Nanobody variants against a Spo0E-like sporulation regulatory protein

The target is a Spo0E-like sporulation regulatory protein from Bacillales: MKQLVQTIKKKDQVQKERLAVLKLEMNYELAVLYEAMQDRDEEMIKMCKEKLERIRKELIQLNGL

The starting binder is a nanobody (VHH) of 126 residues: EVQLVESGGGLVQPGGSLRLSCAASGRGFILIAMAWYRQAPGKGRELVAGITIFGLTNYADSVKGRFTISRDNAKNTLYLQMNSLRPEDTAVYYCAADFLNIDPDKLSNEDKYDYWGQGTLVTVSS

A model of the two together, with the target as the first chain:
């Protein structure tokens, strides 16, 4: 019981840290996407959208949205 | 999933005004473009107004100058202010959402929208 509870608390802390990193990455990719839109850089637009889709999916799984 | 619930429809006289609301809730309500569509009896659904994730808008020609789309991100709510209503505005109005749309020209592409509300009826009758 104590070892299981401590393992759960460690996983929860790791999950919280991952959530914070994902939100920072999301904000970064949005800024890049905005600039790519202004530059009409279609390859960068596609790359940013793919990254944002992956980030969104992981945020939903972590209950972060 | 994103859930969309429209409200504010009703019966109004020509020349009147209504404000429609679309409350968005659920997981993943972020990075979405949103739009109002309408469907009159016997017709297909058509774009009324939309707004991209970066705030660029597209209005149908038939509503320009009369309708205004806006959103309140703090309340997760999309609005449509409809002024100078005409009988031809009679329709069921739907709220729709599309992930990561940045192009206002694509707001009229009905097939891109993954999330739709149930609709709210607007009747403009003399």
């Amino acid at each position: 019981m104590k070892q299981l509870v401590q393992t759960i608390k460690k996983k929860d802390q790791v999950q919280k840290e991952r959530l914070a990193v994902l939100k920072l990455e999301m904000n970064y990719e949005l800024a890049v996407l905005y600039e790519a839109m202004q530059d009409r850089d279609e390859e960068m637009i596609k790359m940013c959208k793919e990254k944002l889709e992956r980030i969104r999916k992981e945020l939903i799984q972590l209950n972060g949205l | 999933e994103v859930q969309l619930v429209e409200s504010g429809g009703g019966l109004v006289q020509p020349g009147g005004s209504l404000r429609l609301s679309c409350a968005a809730s659920g997981r993943g309500f972020i990075l979405i473009a949103m739009a109002w569509y309408r469907q009159a009896p016997g017709k297909g659904r058509e774009l009324v107004a939309g707004i991209t994730i970066f705030g660029l808008t597209n209005y149908a020609d038939s509503v320009k100058g009369r309708f205004t789309i806006s959103r309140d991100n703090a309340k997760n709510t999309l609005y449509l202010q409809m002024n100078s209503l005409r009988p031809e505005d009679t329709a069921v109005y739907y709220c729709a959402a599309d992930f990561l749309n940045i192009d206002p020209d694509k707001l009229s592409n009905e097939d891109k929208y993954d999330y739709w509300g149930q609709g709210t009826l607007v009747t403009v009758s003399s």

The site lies mostly on target helices, from about Lys23 to Met37 and from Ile45 to Asn63, with Leu65 in a loop at the chain's end. It combines nonpolar side chains such as Met26, Leu30, Leu33 and Leu52 with the charged Lys49, Glu53 and Arg56. The nanobody meets it with all three binding loops: Arg27, Ile30 and Leu31 in CDR1, Phe54 in CDR2, and Phe99, Leu100 and Ile102 in CDR3. Numbering runs sequentially along each chain and follows no antibody scheme.

All structures and binding effects here come from computation, not measurement. Each variant makes a replacement in the incumbent, the best binder so far, and is compared with it.

Which is predicted to bind more tightly, the Phe54Gly variant or the starting design? The starting design is. Its Phe54 ring rests against target Leu33, Tyr34 and Met37, whereas the variant cannot be placed reliably on the target. Glycine has no side chain, so it probably leaves this nonpolar patch uncovered.

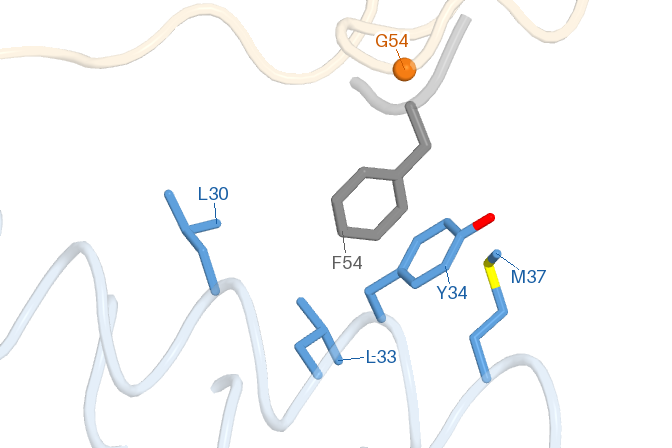
Phe54Gly is laid onto the earlier design's pose, with the old side chain in gray, the new residue in orange and target Leu30, Leu33, Tyr34 and Met37 in blue. Only one of the repeated predictions is pictured each time, with dashes for its possible hydrogen bonds; only those that persist from model to model count as bonds in the text.

After Leu100Trp, how well is the nanobody expected to bind? Probably less well than before. Binder Leu100 lies against target Lys49 and Leu52, and the tryptophan's contacts are uncertain. Leucine suits both another leucine and the hydrocarbon stem of a lysine, while a rigid double ring may be too large for the space.

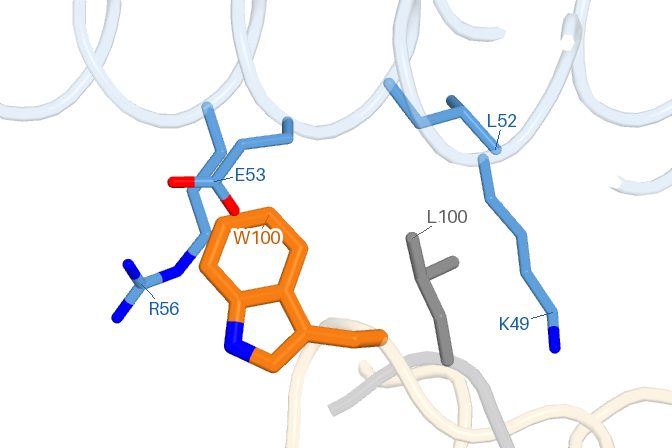
Leu100Trp appears beside target Lys49, Leu52, Glu53 and Arg56.

Does predicted binding rise after Ile30Val? No, it falls. Binder Ile30 touches target Met26 and Leu65, but no dependable arrangement emerges with valine. Valine keeps the branched shape and is one carbon shorter, which suggests that reach matters here.

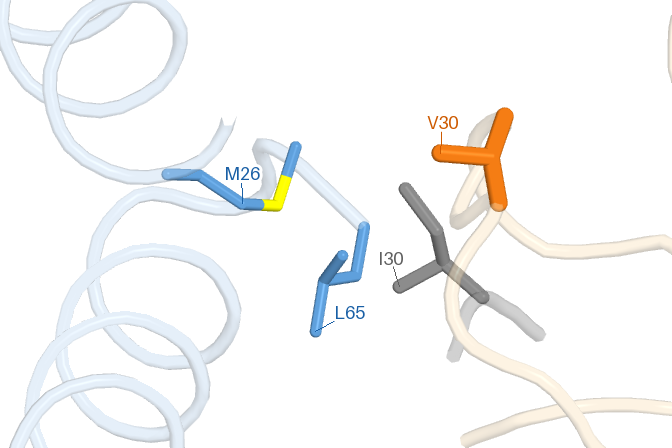
Ile30Val is shown with target Met26 and Leu65.

Between the Phe54Ile variant and the incumbent, which has the stronger computed binding? The incumbent does. The variant's position is too doubtful to show whether isoleucine keeps the ring's contacts with target Leu33, Tyr34 and Met37. Taken with the glycine result, this suggests that the patch needs a broad aromatic surface that a smaller nonpolar group cannot supply.

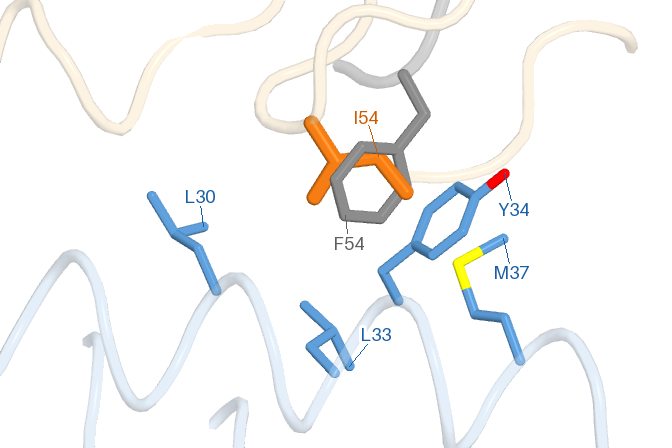
Phe54Ile is drawn among target Leu30, Leu33, Tyr34 and Met37.

How well should the nanobody bind after Ile102Trp? Less well than before, by prediction. Binder Ile102 nestles among target Leu33, Met37 and Ile45, while the tryptophan variant has no trustworthy placement. Both residues are hydrophobic, so size or shape is the likelier difficulty.

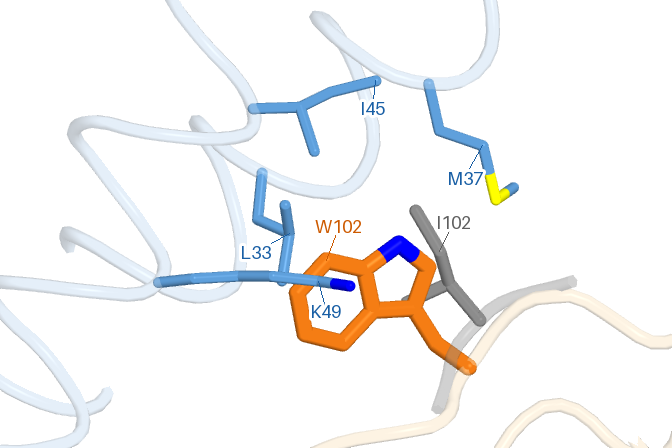
Ile102Trp is overlaid on the earlier design's pose, near target Leu33, Met37, Ile45 and Lys49.

Does Ile102Leu raise the modelled affinity? No, it lowers it. Whether leucine still meets target Leu33, Met37 and Ile45 is unclear, since the complex is modelled with little certainty. Leucine matches isoleucine in size but branches farther from the backbone, so shape seems to count as well as volume.

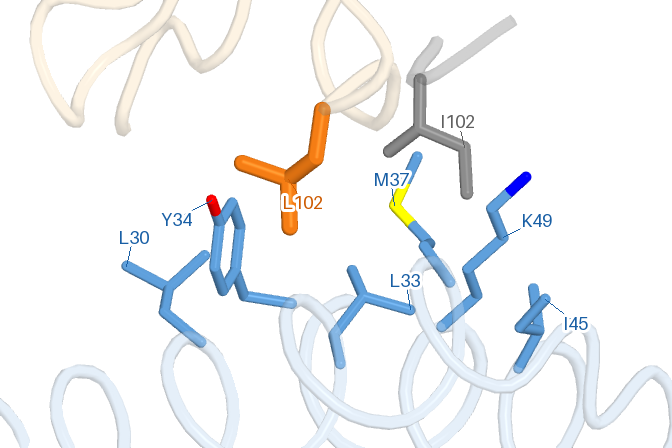
Ile102Leu is shown with target Leu30, Leu33, Tyr34, Met37, Ile45 and Lys49.

Which is expected to hold the target more tightly, the Ile30Ser variant or the incumbent? The incumbent is. Serine puts a short polar group where isoleucine meets target Met26 and Leu65, and its own contacts cannot be established. As with valine, a loss of nonpolar surface is a plausible cause.

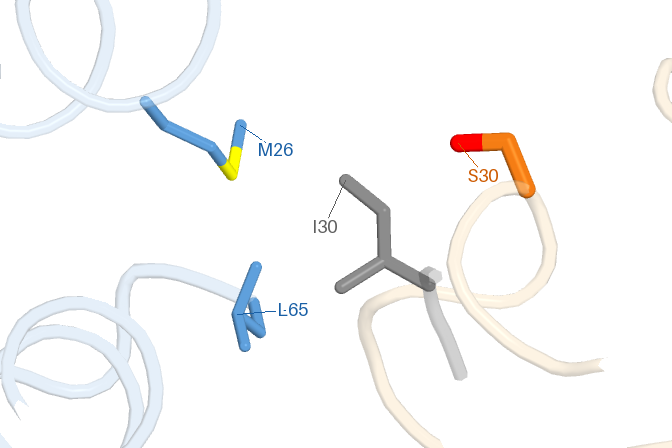
Ile30Ser is laid onto the earlier design's pose beside target Met26 and Leu65.

After Leu31Ile, how does predicted binding compare? It is weaker than before. Binder Leu31 sits against target Met26, Leu30 and Leu52, and the variant yields no clear binding geometry. Moving the branch next to the backbone may spoil the fit to this cluster or alter the course of CDR1.

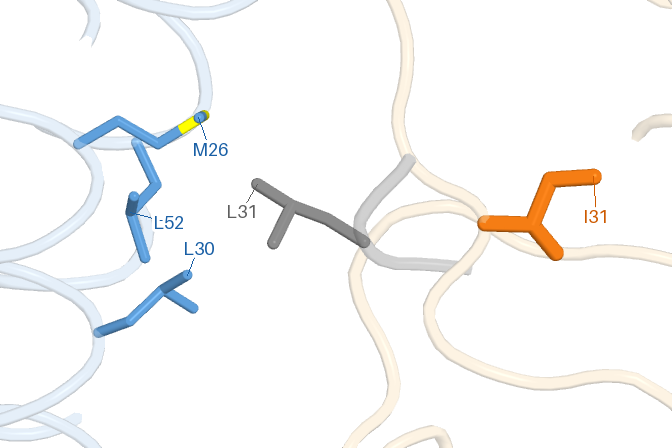
Leu31Ile is superimposed on the earlier design's pose with target Met26, Leu30 and Leu52.

Is binding computed to rise after Ile102Phe? No, it falls. Isoleucine's packing with target Leu33, Met37 and Ile45 gives way to an uncertain arrangement. Since tryptophan, leucine and phenylalanine all fare worse, hydrophobic character alone appears insufficient at this position.

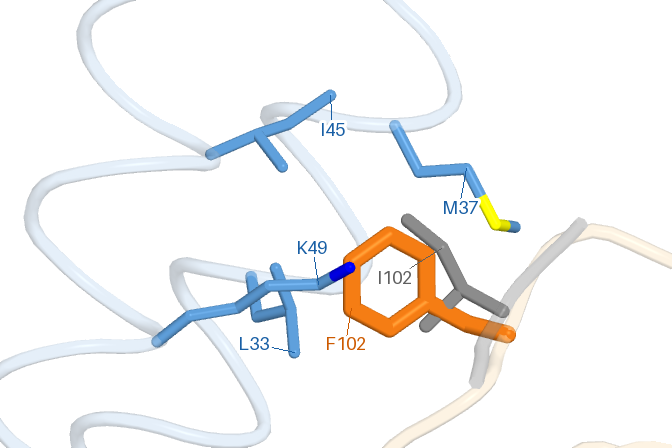
Ile102Phe is set on the earlier design's pose among target Leu33, Met37, Ile45 and Lys49.

Of the Gly28Asp variant and the incumbent, which has the higher predicted affinity? The incumbent, which is still the starting design. Gly28 in CDR1 only grazes target Arg56, Ile60 and Leu65, and the aspartate cannot be located with confidence. An acid could in principle pair with the arginine, but placing a charge beside the nonpolar residues may cost more than it returns.

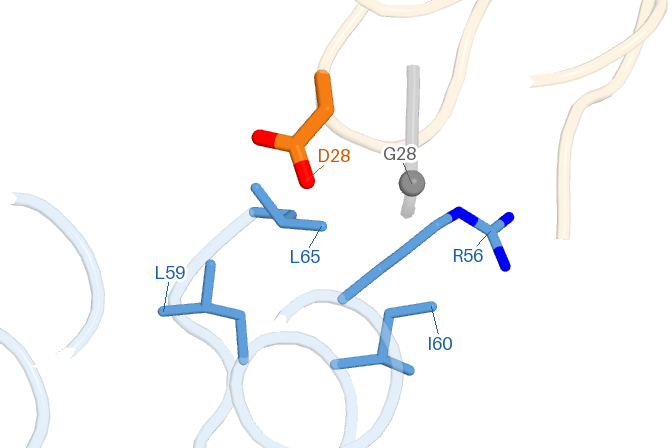
Gly28Asp is laid onto the earlier design's pose near target Arg56, Leu59, Ile60 and Leu65.

After Arg27Asn, how well is the nanobody expected to bind? Probably better than before, and this variant becomes the incumbent. Binder Arg27 lies against target Ile60 and Asn63 and forms a hydrogen bond to the latter. The new asparagine instead meets target Leu19, Lys23 and Gly64, with a hydrogen bond to Lys23. Elsewhere, binder Ile30 gains target Leu30 and loses Leu65, while binder Ile102 loses target Leu33.

A neutral amide can accept a hydrogen bond from lysine, which an arginine would tend to repel. However, the scattered changes suggest that the nanobody settles differently as a whole, so the gain need not come from that bond alone.

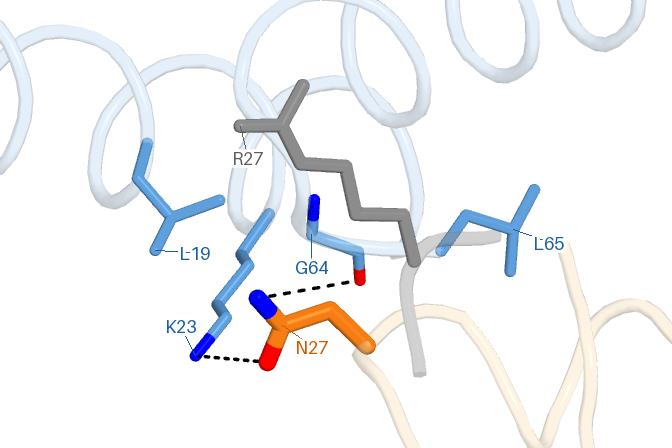
Arg27Asn is shown with the old binder laid onto the new pose, beside target Leu19, Lys23, Gly64 and Leu65.

Does predicted binding rise after Gly28Leu? Yes, it rises, and the replacement is carried forward with Arg27Asn. In the preceding design, Gly28 merely brushes target Met26 and Leu65. Leucine reaches target Arg56, Leu59 and Ile60, and binder Ile102 recovers its contact with target Leu33. The leucine probably covers nonpolar helix surface that glycine leaves open. That reading also fits the poorer result with aspartate, although that variant still has Arg27.

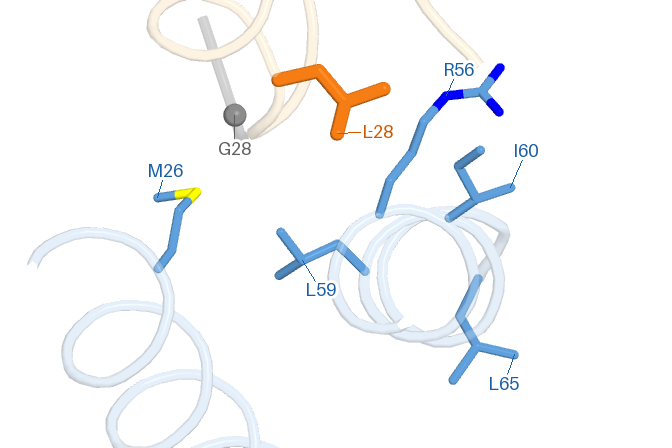
Gly28Leu appears with target Met26, Arg56, Leu59, Ile60 and Leu65.

Which is modelled to bind more tightly, the Ile53Gly variant or the incumbent? The incumbent, by a wide margin. Binder Ile53 in CDR2 makes only glancing contact with target Leu30 and Leu33, and the variant has no reliable fit to the target. Such light contact does not explain so large a loss. The isoleucine may support the loop that presents binder Phe54, and glycine may make that loop too flexible.

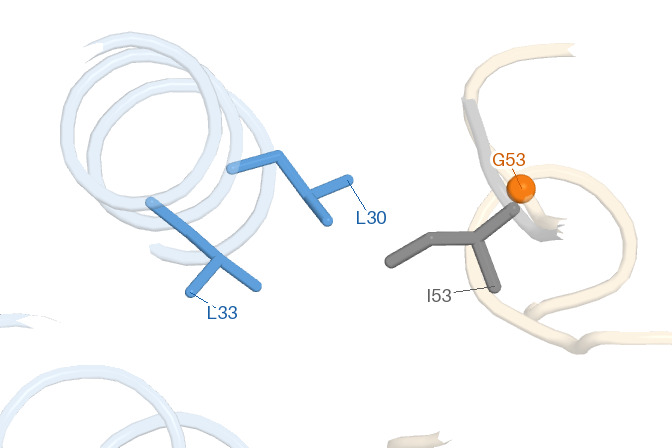
Ile53Gly is overlaid on the earlier design's pose next to target Leu30 and Leu33.

How well is the nanobody predicted to bind after Ile32Tyr? Better than before, so the replacement joins Arg27Asn/Gly28Leu in the incumbent. Ile32 in CDR1 has no consistent contact with the target, whereas tyrosine forms a hydrogen bond to target Arg56. Its greater length and hydroxyl tip probably let it engage a polar partner that isoleucine cannot use.

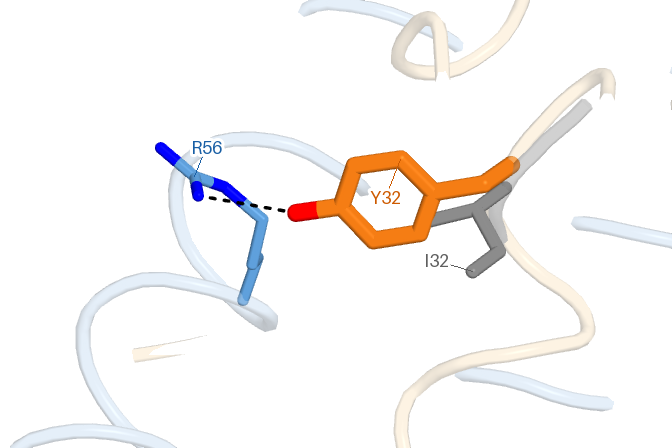
Ile32Tyr is drawn with target Arg56.

Does computed binding increase with Tyr115Trp? No, it stays about level, and the incumbent keeps its tyrosine. Neither residue at this CDR3 position touches the target persistently, which probably explains why exchanging one aromatic group for another matters little.

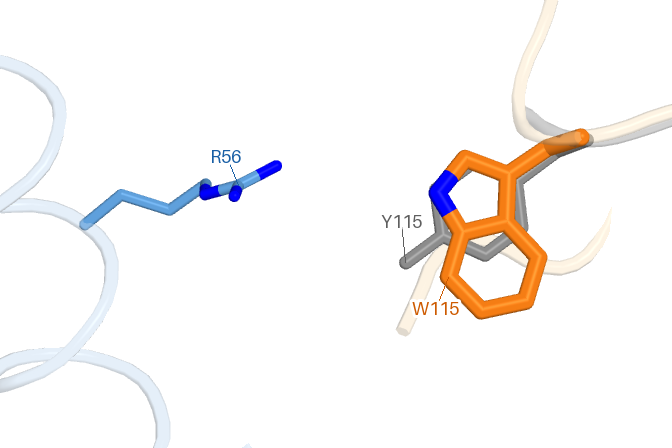
Tyr115Trp is shown with target Arg56.

Which has the stronger predicted binding, the Ile102Val variant or the incumbent? The incumbent does, so isoleucine stays. Valine preserves the contacts with target Leu33 and Met37 but no longer reaches Ile45, and the backbone of binder Leu100 loses its hydrogen bond to target Lys49. Together with the other replacements at 102, this suggests that both the length and the branching of isoleucine help to seat CDR3.

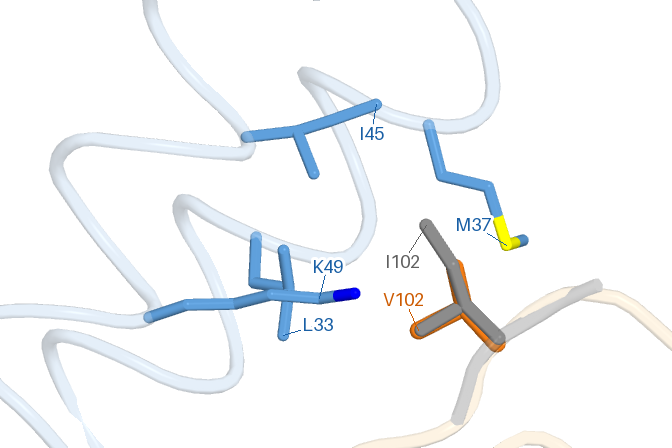
Ile102Val appears among target Leu33, Met37, Ile45 and Lys49.

The best design overall carries Arg27Asn/Gly28Leu/Ile32Tyr. It is predicted to bind far better than the start, and its interface is modelled with confidence.

Its sequence is: EVQLVESGGGLVQPGGSLRLSCAASGNLFILYAMAWYRQAPGKGRELVAGITIFGLTNYADSVKGRFTISRDNAKNTLYLQMNSLRPEDTAVYYCAADFLNIDPDKLSNEDKYDYWGQGTLVTVSS

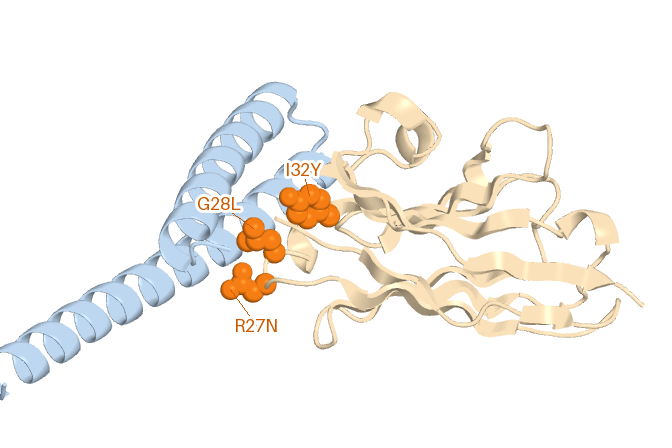
The whole final complex shows the target in pale blue and the binder in pale orange, with the side chains that differ from the start as orange spheres.

Against this target, the predictions favor closely fitted nonpolar side chains backed by hydrogen bonds to its basic residues. In CDR1, that means Leu28 against target Arg56, Leu59 and Ile60, Ile30 and Leu31 against target Met26 and Leu30, and Tyr32 bonded to target Arg56. Asparagine is preferred to arginine at binder position 27, although its earlier contacts are not among those of the final interface.

In CDR2, the predictions favor an aromatic Phe54 over target Leu30, Leu33, Tyr34 and Met37, with binder Ile53 kept beside it. In CDR3, they favor Leu100 against target Lys49 and Leu52, its backbone bonded to the lysine, and Ile102 among target Leu33, Met37 and Ile45. Binder Phe99 also lies against target Glu53 and Arg56, and framework Glu1 against target Ile60, but no variant tests either.

The changes to avoid in the binder, on these predictions, are glycine at 53 or 54, isoleucine at 31 or 54, a shorter side chain at 30, aspartate at 28, tryptophan at 100, and a larger, smaller or differently branched residue at 102. They favor keeping the shape of the nonpolar residues that already fit, and adding suitable contacts from positions that scarcely reach the target.